The surface this binder covers is largely greasy. Hydrophobic side chains line its strands, helical segments border it, and loops close the edges. It belongs to a bacterial beta-hydroxyacyl-ACP dehydratase, an enzyme of fatty acid synthesis. The binder is a 63-residue minibinder with two helices that lie against this surface and a short strand that pairs with one of the target's own.

All structures and outcomes here are computed, not measured, so real binding could turn out differently. Each variant starts from the best design so far, and its substitutions are kept only if it is predicted to beat that design.

Target sequence: MKFNFLGRVISVEADGGGSIVTSQSFPQGEDYLESPFHPPSQVPATLILESMAASGGRLVRAVSGEKAFGLVVRVEEARFWSSVKAGEEVLVRSELLGIQDKSGESFGLARTRSQAFVGDEAVAEARIAFICVPVAGFGLKPA
Starting binder sequence: SRKERRDKLEEDLEEYKKKNGDNQTIKMIYGSASVILSKKEGEELVRFLQKFQVERILDELDN

Predicted structure:
């Protein structure tokens, strides 16, 4: 992946209710922002949604004790209030709504709520569902 | 390999989809306007997100 839509992890609270804050900007001149006309560098809403999904997935990994990846399977709701321009810092705050361990053949499930901010202004919000994919299933180095 | 790990993640996603399907309509609200995605458009959106997340997971596993 040439661009990291998660950004940087600012804080993580894996105990308690589970929350994470991440920070990202979408640099000017990236191909996903390019326009043949050059003036507009508005970030597509779907990339803001991807940043929120990435944040939620990272939270799932944190609350699992780094033992599972959160992999998106559903967007339950998404709202966008304001556009984001290239270069603006976007803070994403995600919180765990619920996590359900699934014994047997199925995956564990997790749900998050994410909010994206530019400064003090909320620009987007989403509720997202993930499956929990165990890290151990990939034949990693000794854990 | 990275290909084998991608194939595993894609199989996990397909298993979920077969057992659960996507039966929710996604409402996208922009300012005072809203768009309700069709079932097909919603599936395409989720697939778009999945492609980014699969590659991110693979990048983390490569470390």
């Amino acid at each position: 992946m040439k661009f990291n839509f998660l950004g940087r992890v600012i804080s993580v609270e894996a105990d308690g209710g589970g929350s994470i804050v991440t920070s990202q900007s979408f640099p000017q001149g990236e191909d996903y922002l390019e326009s043949p006309f050059h003036p507009p560098s508005q970030v597509p809403a779907t990339l803001i949604l991807e940043s929120m999904a990435a944040s939620g997935g990272r939270l799932v990994r944190a609350v699992s004790g780094e033992k599972a990846f959160g992999l998106v399977v559903r967007v339950e709701e998404a709202r966008f209030w304001s556009s984001v321009k290239a270069g603006e810092e976007v803070l994403v705050r995600s919180e765990l709504l619920g996590i359900q361990d699934k014994s047997g053949e199925s995956f564990g499930l997790a749900r998050t709520r994410s909010q994206a901010f530019v400064g003090d202004e909320a620009v987007a919000e989403a509720r997202i569902a993930f499956i929990c994919v165990p890290v151990a299933g990939f034949g990693l180095k000794p854990a | 390999s990275r290909k084998e790990r991608r194939d595993k993640l894609e199989e996990d996603l397909e298993e979920y989809k077969k057992k659960n399907g996507d039966n929710q309509t996604i409402k996208m609200i922009y300012g005072s306007a809203s768009v309700i995605l069709s079932k097909k458009e919603g599936e395409e959106l989720v697939r778009f997100l999945q492609k980014f997340q699969v590659e991110r997971i693979l990048d983390e596993l490569d470390n």

## Leu13, Leu49, Gln50 and Ile57

What happens with glutamate in place of Leu13 on helix 1, and phenylalanine, lysine and arginine in place of Leu49, Gln50 and Ile57 on helix 2?

Result: the set is predicted to be severely damaging, and the best design so far stays as it is. In that design, binder Leu13 and Ile57 pack on target Leu71, binder Leu49 sits on target Leu49, Glu50 and Val72, and the Gln50 side chain hydrogen-bonds to the backbone of Val72. The variant has no reliable modelled placement, so its new contacts can't be read. Putting charges against a greasy surface is a likely cause.

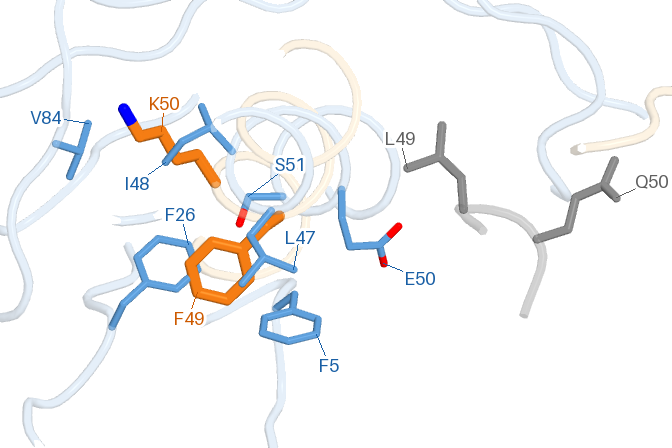
Phenylalanine in place of Leu49 and lysine in place of Gln50, with the variant laid onto the earlier pose near target Leu47, Glu50 and Ser51 (old side chains gray, new ones orange, target residues blue). The close-ups each come from a single predicted structure, whose polar contacts are dashed; the description keeps to bonds found in a majority of the models.

## Lys8, Tyr30, Leu49 and Phe52

Can the binder take alanine in place of Lys8 (helix 1), arginine in place of Tyr30 (strand), and phenylalanine and proline in place of Leu49 and Phe52 (helix 2)?

Result: predicted affinity falls sharply, and none of the four is kept. Before the change, Lys8 packs on target Gly137 and Phe138, Tyr30 on Phe80, and Phe52 on Met1, Phe5 and Glu50. Again the model finds no dependable pose. Proline tends to break helices, so it may well contribute, though the four changes can't be separated.

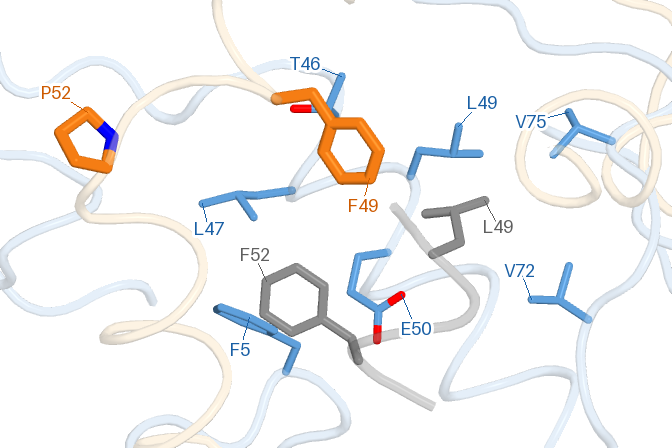
Phenylalanine in place of Leu49 and proline in place of Phe52, with the variant laid onto the earlier pose near target Phe5, Leu49, Glu50 and Val72.

## Tyr16 and Ile57

Does the interface hold with isoleucine in place of Tyr16, midway along helix 1, and tyrosine in place of Ile57, late in helix 2?

Result: the pair is predicted to strongly destabilize the complex, so both original residues stay. Tyr16 packs on target Val73 and Ile131; Ile16 keeps Ile131 and adds Phe107 and Val133, but loses Val73. Tyr57 holds on to Phe69 and gives up Leu71. Arg5 and Lys8 also lose their packing at Phe138. A mismatch in side-chain size is a plausible reason, at one position or both.

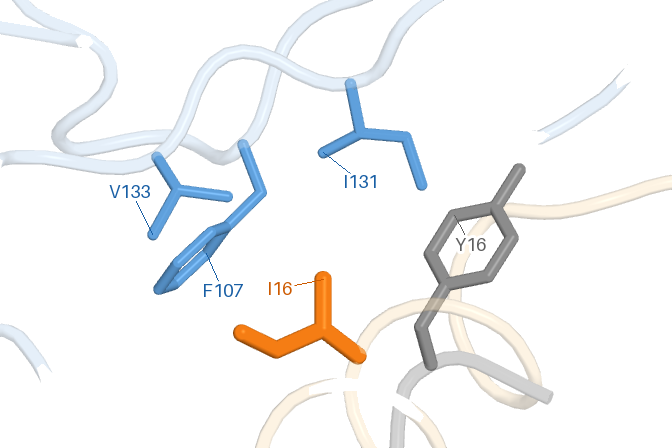
Isoleucine in place of Tyr16, with the old binder laid onto the new pose, near target Phe107, Ile131 and Val133.

## Lys8, Asp12, Gln53 and Leu61

How does the design fare with serine in place of Lys8 and glutamate in place of Asp12 on helix 1, plus leucine in place of Gln53 and methionine in place of Leu61 on helix 2?

Result: the modelled interface deteriorates, and the best design so far is unchanged. Ser8, Glu12 and Met61 keep most of the old packing. The clearest loss is at position 53, where the glutamine side chain hydrogen-bonds to the backbone of target Ala53 and Val72. Leu53 packs nearby but, being nonpolar, can't replace those bonds, which may explain part of the drop.

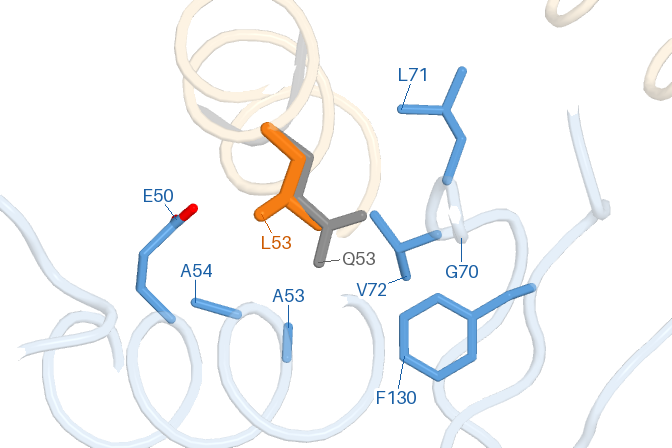
Leucine in place of Gln53, near target Ala53, Ala54, Leu71 and Val72.

## Val46 and Leu61

Is there room for leucine in place of Val46 and phenylalanine in place of Leu61, both on helix 2?

Result: the pair is predicted to be tolerated, with no real change, so it isn't carried forward. Leu46 keeps target Val73 but loses Arg74, while Phe61 keeps Phe69 and Phe138 but loses Leu140. Leu9 gains Leu71 and Val133 as Lys8 loses its contacts. Both substitutions swap one hydrophobic side chain for another, which probably explains the small effect.

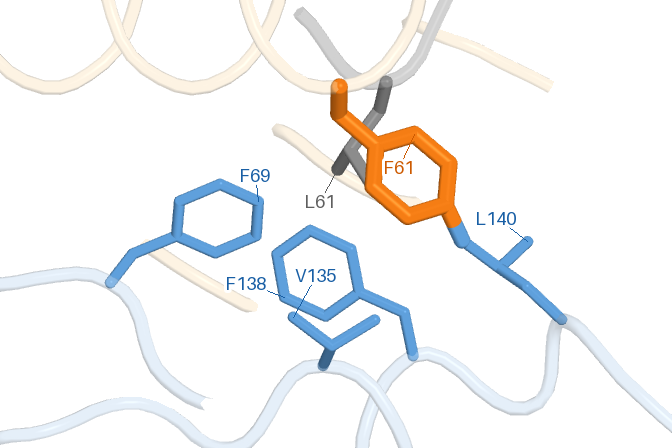
Phenylalanine in place of Leu61, near target Phe69, Phe138 and Leu140.

## Lys8, Lys27, Glu55 and Ile57

What follows from arginine in place of Lys8 (helix 1), methionine in place of Lys27 (strand), and aspartate and valine in place of Glu55 and Ile57 (helix 2)?

Result: this combination is expected to reduce affinity, and it is dropped. Yet several contacts look good. The Arg8 side chain hydrogen-bonds to the backbone of target Gly137, Met27 gains a backbone-to-backbone bond with Ala78, and Val57 still reaches Phe69 and Leu71. Against that, Gln53 loses its bond to the Ala53 backbone. The contacts don't settle why the variant does worse.

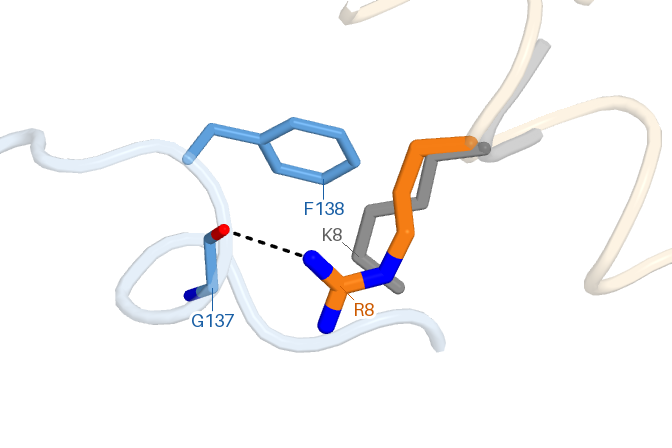
Arginine in place of Lys8, near target Gly137 and Phe138.

## Asp12, Leu13, Leu45 and Phe48

Can helix 1 carry tryptophan in place of Asp12 and tyrosine in place of Leu13, while helix 2 takes alanine in place of Leu45 and leucine in place of Phe48?

Result: predicted affinity drops by a large margin, and the four original residues remain. They pack on target Phe107, Leu71, Leu49, and the Thr46–Leu47 pair, respectively. No trustworthy pose emerges for the variant. Four changes in side-chain size at once could spoil the fit, but which matters most is unknown.

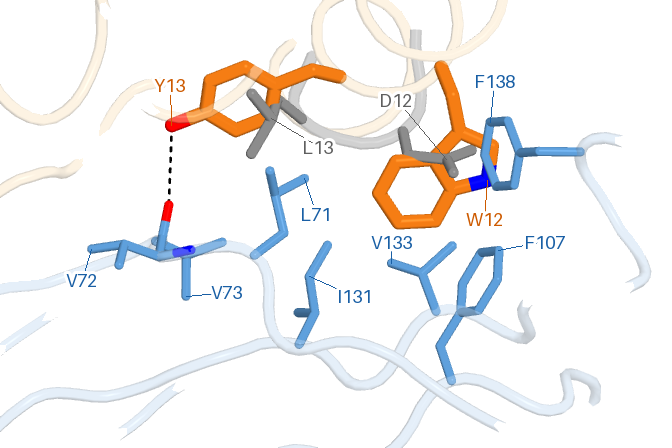
Tryptophan in place of Asp12 and tyrosine in place of Leu13, near target Leu71, Val73, Phe107 and Val133.

## Gln53 and Arg56

Would tyrosine in place of both Gln53 and Arg56, neighbors on the same stretch of helix 2, improve the grip?

Result: the double substitution is predicted to be damaging, and it is not kept. Tyr53 finds new partners, packing on target Ala54, Gly57, Gly70 and Leu71, and its side chain hydrogen-bonds to the backbone of Arg58. But the glutamine's bonds to the Ala53 and Val72 backbones are gone, and Tyr56 keeps Leu6 while losing Ala54. The lost polar pairing at position 53 is a likely factor.

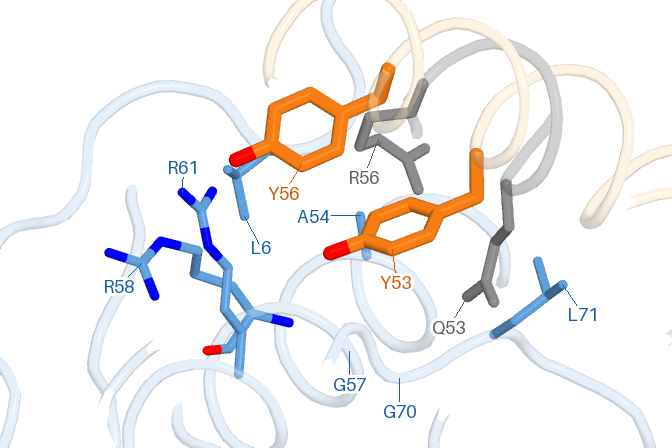
Tyrosine in place of Gln53 and Arg56, near target Leu6, Ala54, Arg58 and Leu71.

## Lys19 and Ile26

Does it matter if alanine stands in place of Lys19, near the end of helix 1, and valine in place of Ile26, at the start of the strand?

Result: hardly at all; the variant is predicted to be tolerated, and the best design so far stands. Lys19 forms a salt bridge with target Glu105, and Ala19 makes no steady contact. Val26 still packs on Val75, as Ile26 does. The salt bridge therefore seems to add little, unless valine offsets its loss.

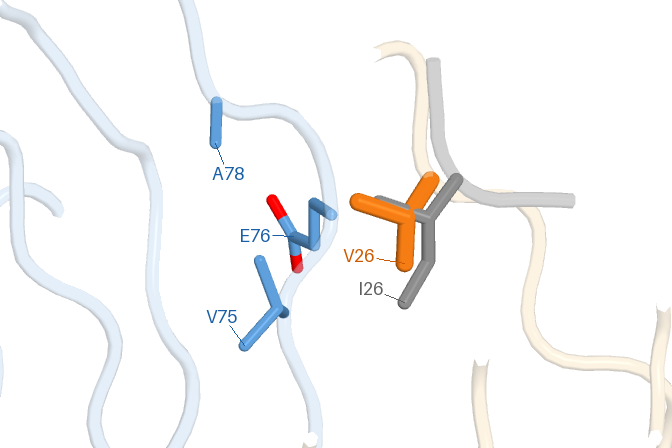
Valine in place of Ile26, near target Val75, Glu76 and Ala78.

## Glu15, Leu45, Leu49 and Phe52

How does the complex respond to leucine in place of Glu15 on helix 1, with tyrosine, tryptophan and leucine in place of Leu45, Leu49 and Phe52 on helix 2?

Result: the variant is predicted to destabilize the complex badly, and it is set aside. Leu15 still packs on target Phe107, but Tyr45 trades Leu49 for Thr46, Trp49 trades Val72 for Val75, and Leu52 only grazes Phe5 and Glu50. Phe48 loses its packing too. Tryptophan's bulk may push helix 2 out of place, though this remains one suspect among four.

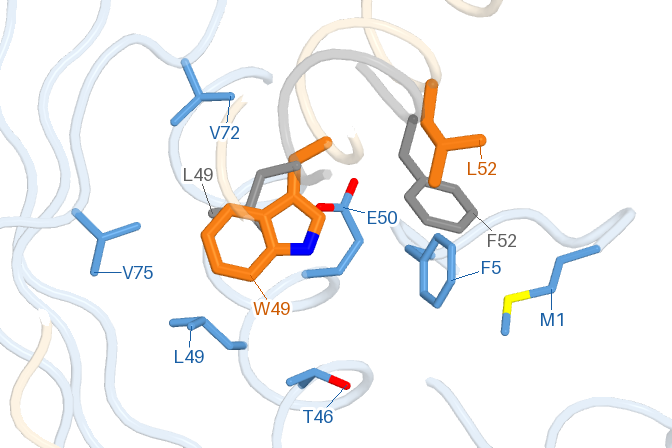
Tryptophan in place of Leu49 and leucine in place of Phe52, near target Phe5, Leu49, Glu50 and Val75.

## Asp12 and Phe52

What if leucine stands in place of both Asp12 on helix 1 and Phe52 on helix 2?

Result: predicted affinity stays about level, so the pair is not adopted. Leu12 keeps target Phe107 and adds Val133. Leu52 keeps Phe5 and Glu50 but gives up Met1. Leucine is hydrophobic like the phenylalanine it replaces, which may be why position 52 accepts it here.

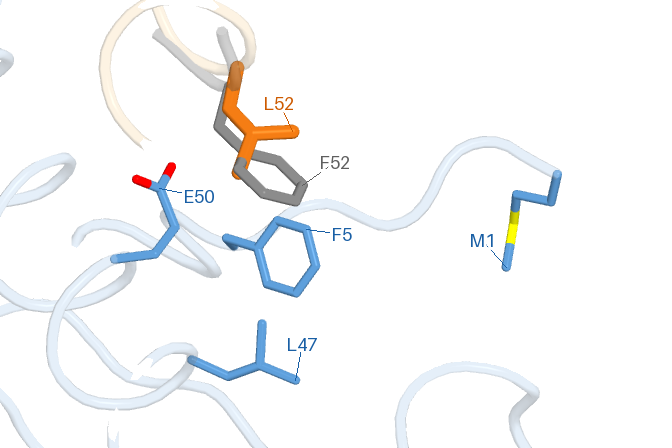
Leucine in place of Phe52, near target Met1, Phe5, Leu47 and Glu50.

## Leu13, Glu15, Lys27 and Gln50

Can the design absorb isoleucine in place of Leu13 and Glu15 on helix 1, glutamate in place of Lys27 on the strand, and glycine in place of Gln50 on helix 2?

Result: the modelled interface deteriorates greatly, and nothing is carried over. Ile13 keeps target Leu71 and even adds Val73, whereas Ile15 has only a weak touch on Phe107. Glu27 remains at the margin of Ala78, much like Lys27. Gly50 has no side chain to bond with the Val72 backbone, a probable part of the loss.

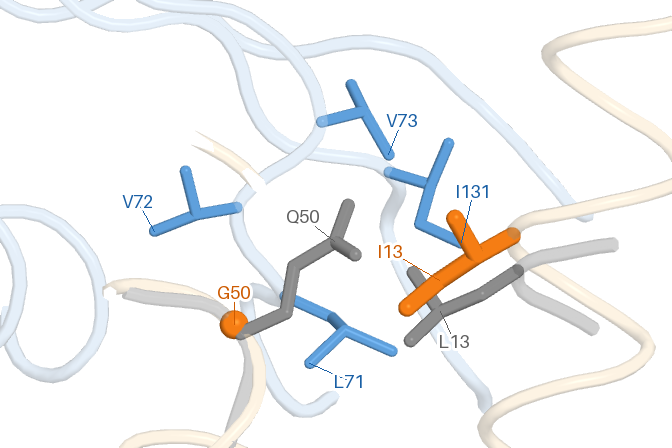
Isoleucine in place of Leu13 and glycine in place of Gln50, near target Leu71, Val72 and Val73.

## Phe52 and Glu60

Do tyrosine in place of Phe52 and aspartate in place of Glu60, both on helix 2, shift the balance?

Result: no clear shift; the two are predicted to be tolerated, and the best design so far remains. Tyr52 still packs on target Phe5 and Glu50, without Met1. Asp60 keeps the salt bridge with Arg61 but no longer packs on Phe69. Each newcomer shares its predecessor's main character, aromatic or acidic, which fits the near-neutral outcome.

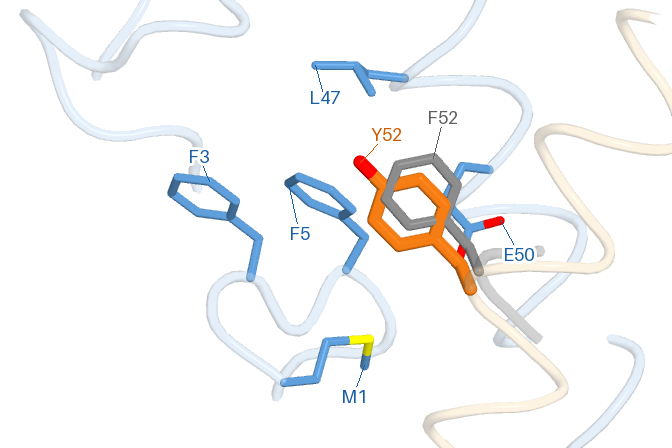
Tyrosine in place of Phe52, near target Met1, Phe3, Phe5 and Glu50.

## Arg5, Lys27, Tyr30 and Asp59

What is the effect of isoleucine in place of Arg5 (helix 1), arginine and leucine in place of Lys27 and Tyr30 (strand), and glutamate in place of Asp59 (helix 2)?

Result: the group is expected to reduce affinity, and it is rejected. Some contacts grow: Ile5 packs on target Phe138 and Leu140, and Glu59 reaches Phe3 and Asn4. Leu30 still packs on Phe80, but without the aromatic ring that tyrosine offers, which may account for some of the decline.

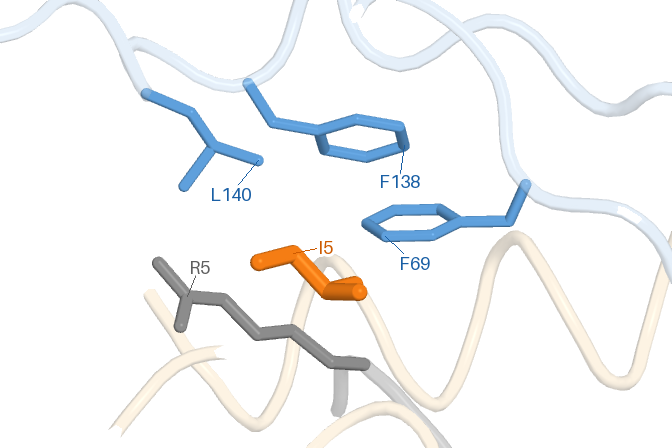
Isoleucine in place of Arg5, with the old binder laid onto the new pose, near target Phe69, Phe138 and Leu140.

## Lys27 and Ile29

How does the strand behave with proline in place of Lys27 and threonine in place of Ile29?

Result: the pair is predicted to be advantageous, and both substitutions join the best design so far. Lys27 has only a marginal contact with target Ala78; Pro27 packs on Glu77 and forms a backbone-to-backbone hydrogen bond with Ala78. Thr29 keeps its backbone bonding to Phe80 and its packing on Arg79, and adds a bond with Ala78. Firmer strand pairing is the likely benefit, though the two changes aren't separated.

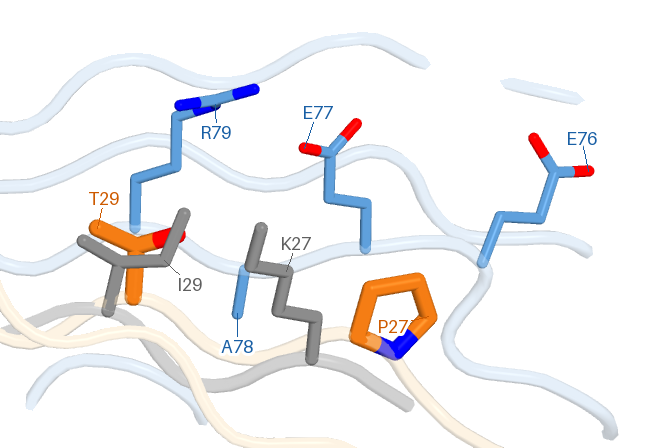
Proline in place of Lys27 and threonine in place of Ile29, near target Glu77, Ala78 and Arg79.

## Met28 and Gln53

Starting now from the design with Pro27 and Thr29, what do phenylalanine in place of Met28 on the strand and lysine in place of Gln53 on helix 2 do?

Result: predicted affinity falls steeply, and both originals are retained. Met28 packs on target Ala78 and Phe80, and Gln53 serves the Ala53 and Val72 backbones. The model offers no confident replacement contacts. Lysine's charge may suit this mostly nonpolar spot poorly, but Phe28 could be equally to blame.

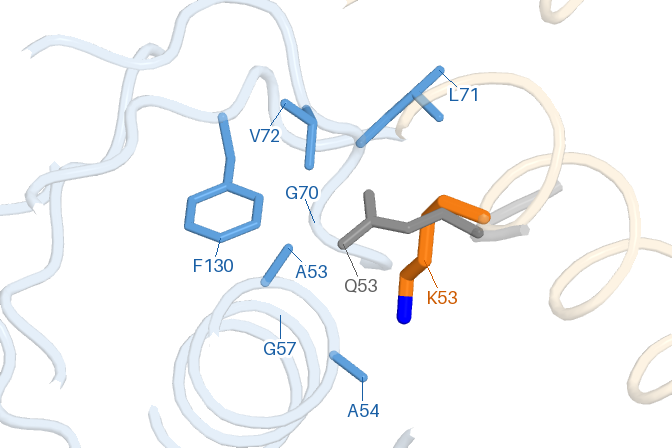
Lysine in place of Gln53, near target Ala53, Ala54, Leu71 and Val72.

## Arg5, Asp12, Tyr30 and Phe52

What do histidine in place of Arg5 and tyrosine in place of Asp12 on helix 1, phenylalanine in place of Tyr30 on the strand, and methionine in place of Phe52 on helix 2 bring?

Result: the modelled interface improves, and all four substitutions are carried forward. Asp12 packs only on target Phe107, while Tyr12 also covers Ser106, Val133 and Pro134. His5 keeps Phe138, Phe30 keeps Phe80, and Met52 keeps Phe3, Phe5 and Glu50. The wider hydrophobic contact of Tyr12 is the most visible gain, but no variant isolates it.

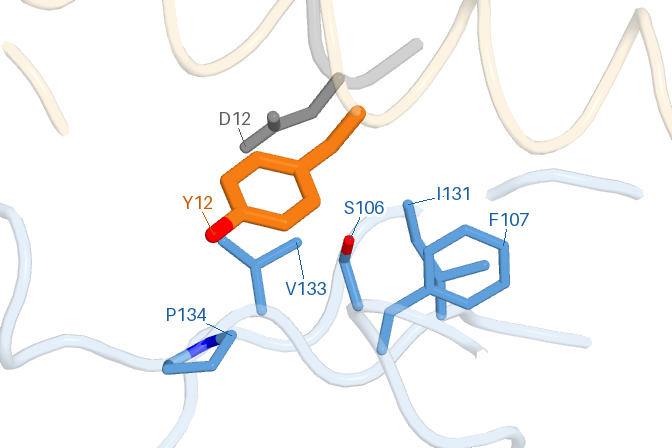
Tyrosine in place of Asp12, near target Ser106, Phe107, Val133 and Pro134.

## What this target wants from a binder

The overall best is this last variant, predicted to be far better than the starting design. It carries His5, Tyr12, Pro27, Thr29, Phe30 and Met52.

Final binder sequence: SRKEHRDKLEEYLEEYKKKNGDNQTIPMTFGSASVILSKKEGEELVRFLQKMQVERILDELDN

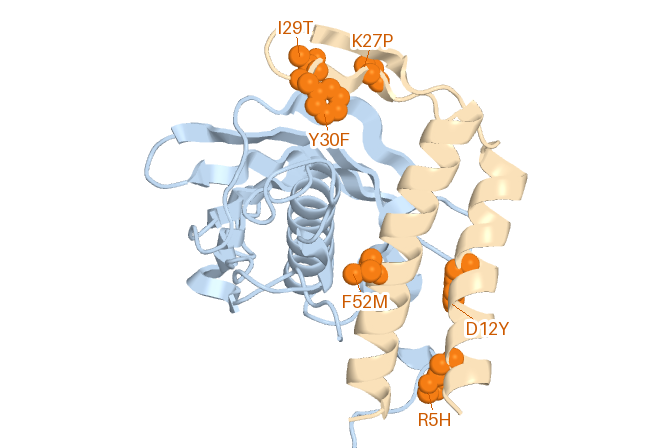
The whole final complex, target pale blue and binder pale orange, with the substituted side chains at positions 5, 12, 27, 29, 30 and 52 as orange spheres.

The predictions favor a greasy core kept at its original sizes. Binder Leu13, Leu49 and Ile57 face target Leu71, Val72 and Phe69, and every variant that alters one of them ranks lower, whether the newcomer is charged, aromatic or, at 13 and 57, merely another aliphatic. Tyr16 belongs here too, on the evidence of one pair.

Within that core, glutamine is favored at positions 50 and 53, where its side chain bonds to target backbone. Lysine or glycine at 50, and leucine, tyrosine or lysine at 53, all appear in weaker variants.

On the strand, the predictions favor backbone pairing with target Ala78 and Phe80, with Pro27 and Thr29 in place, and an aromatic residue at 30 against Phe80. Position 12 appears to reward hydrophobic reach toward Phe107 and Val133: tyrosine is in the best design and leucine is tolerated, though tryptophan appears in a failed group. Position 52 is forgiving of phenylalanine, tyrosine, leucine and methionine, but proline there is a risk.

What to avoid is charge against the greasy strands, oversized rings at position 49, and reliance on the Lys19 salt bridge. Most substitutions were tested in groups, so these are leanings, not rules.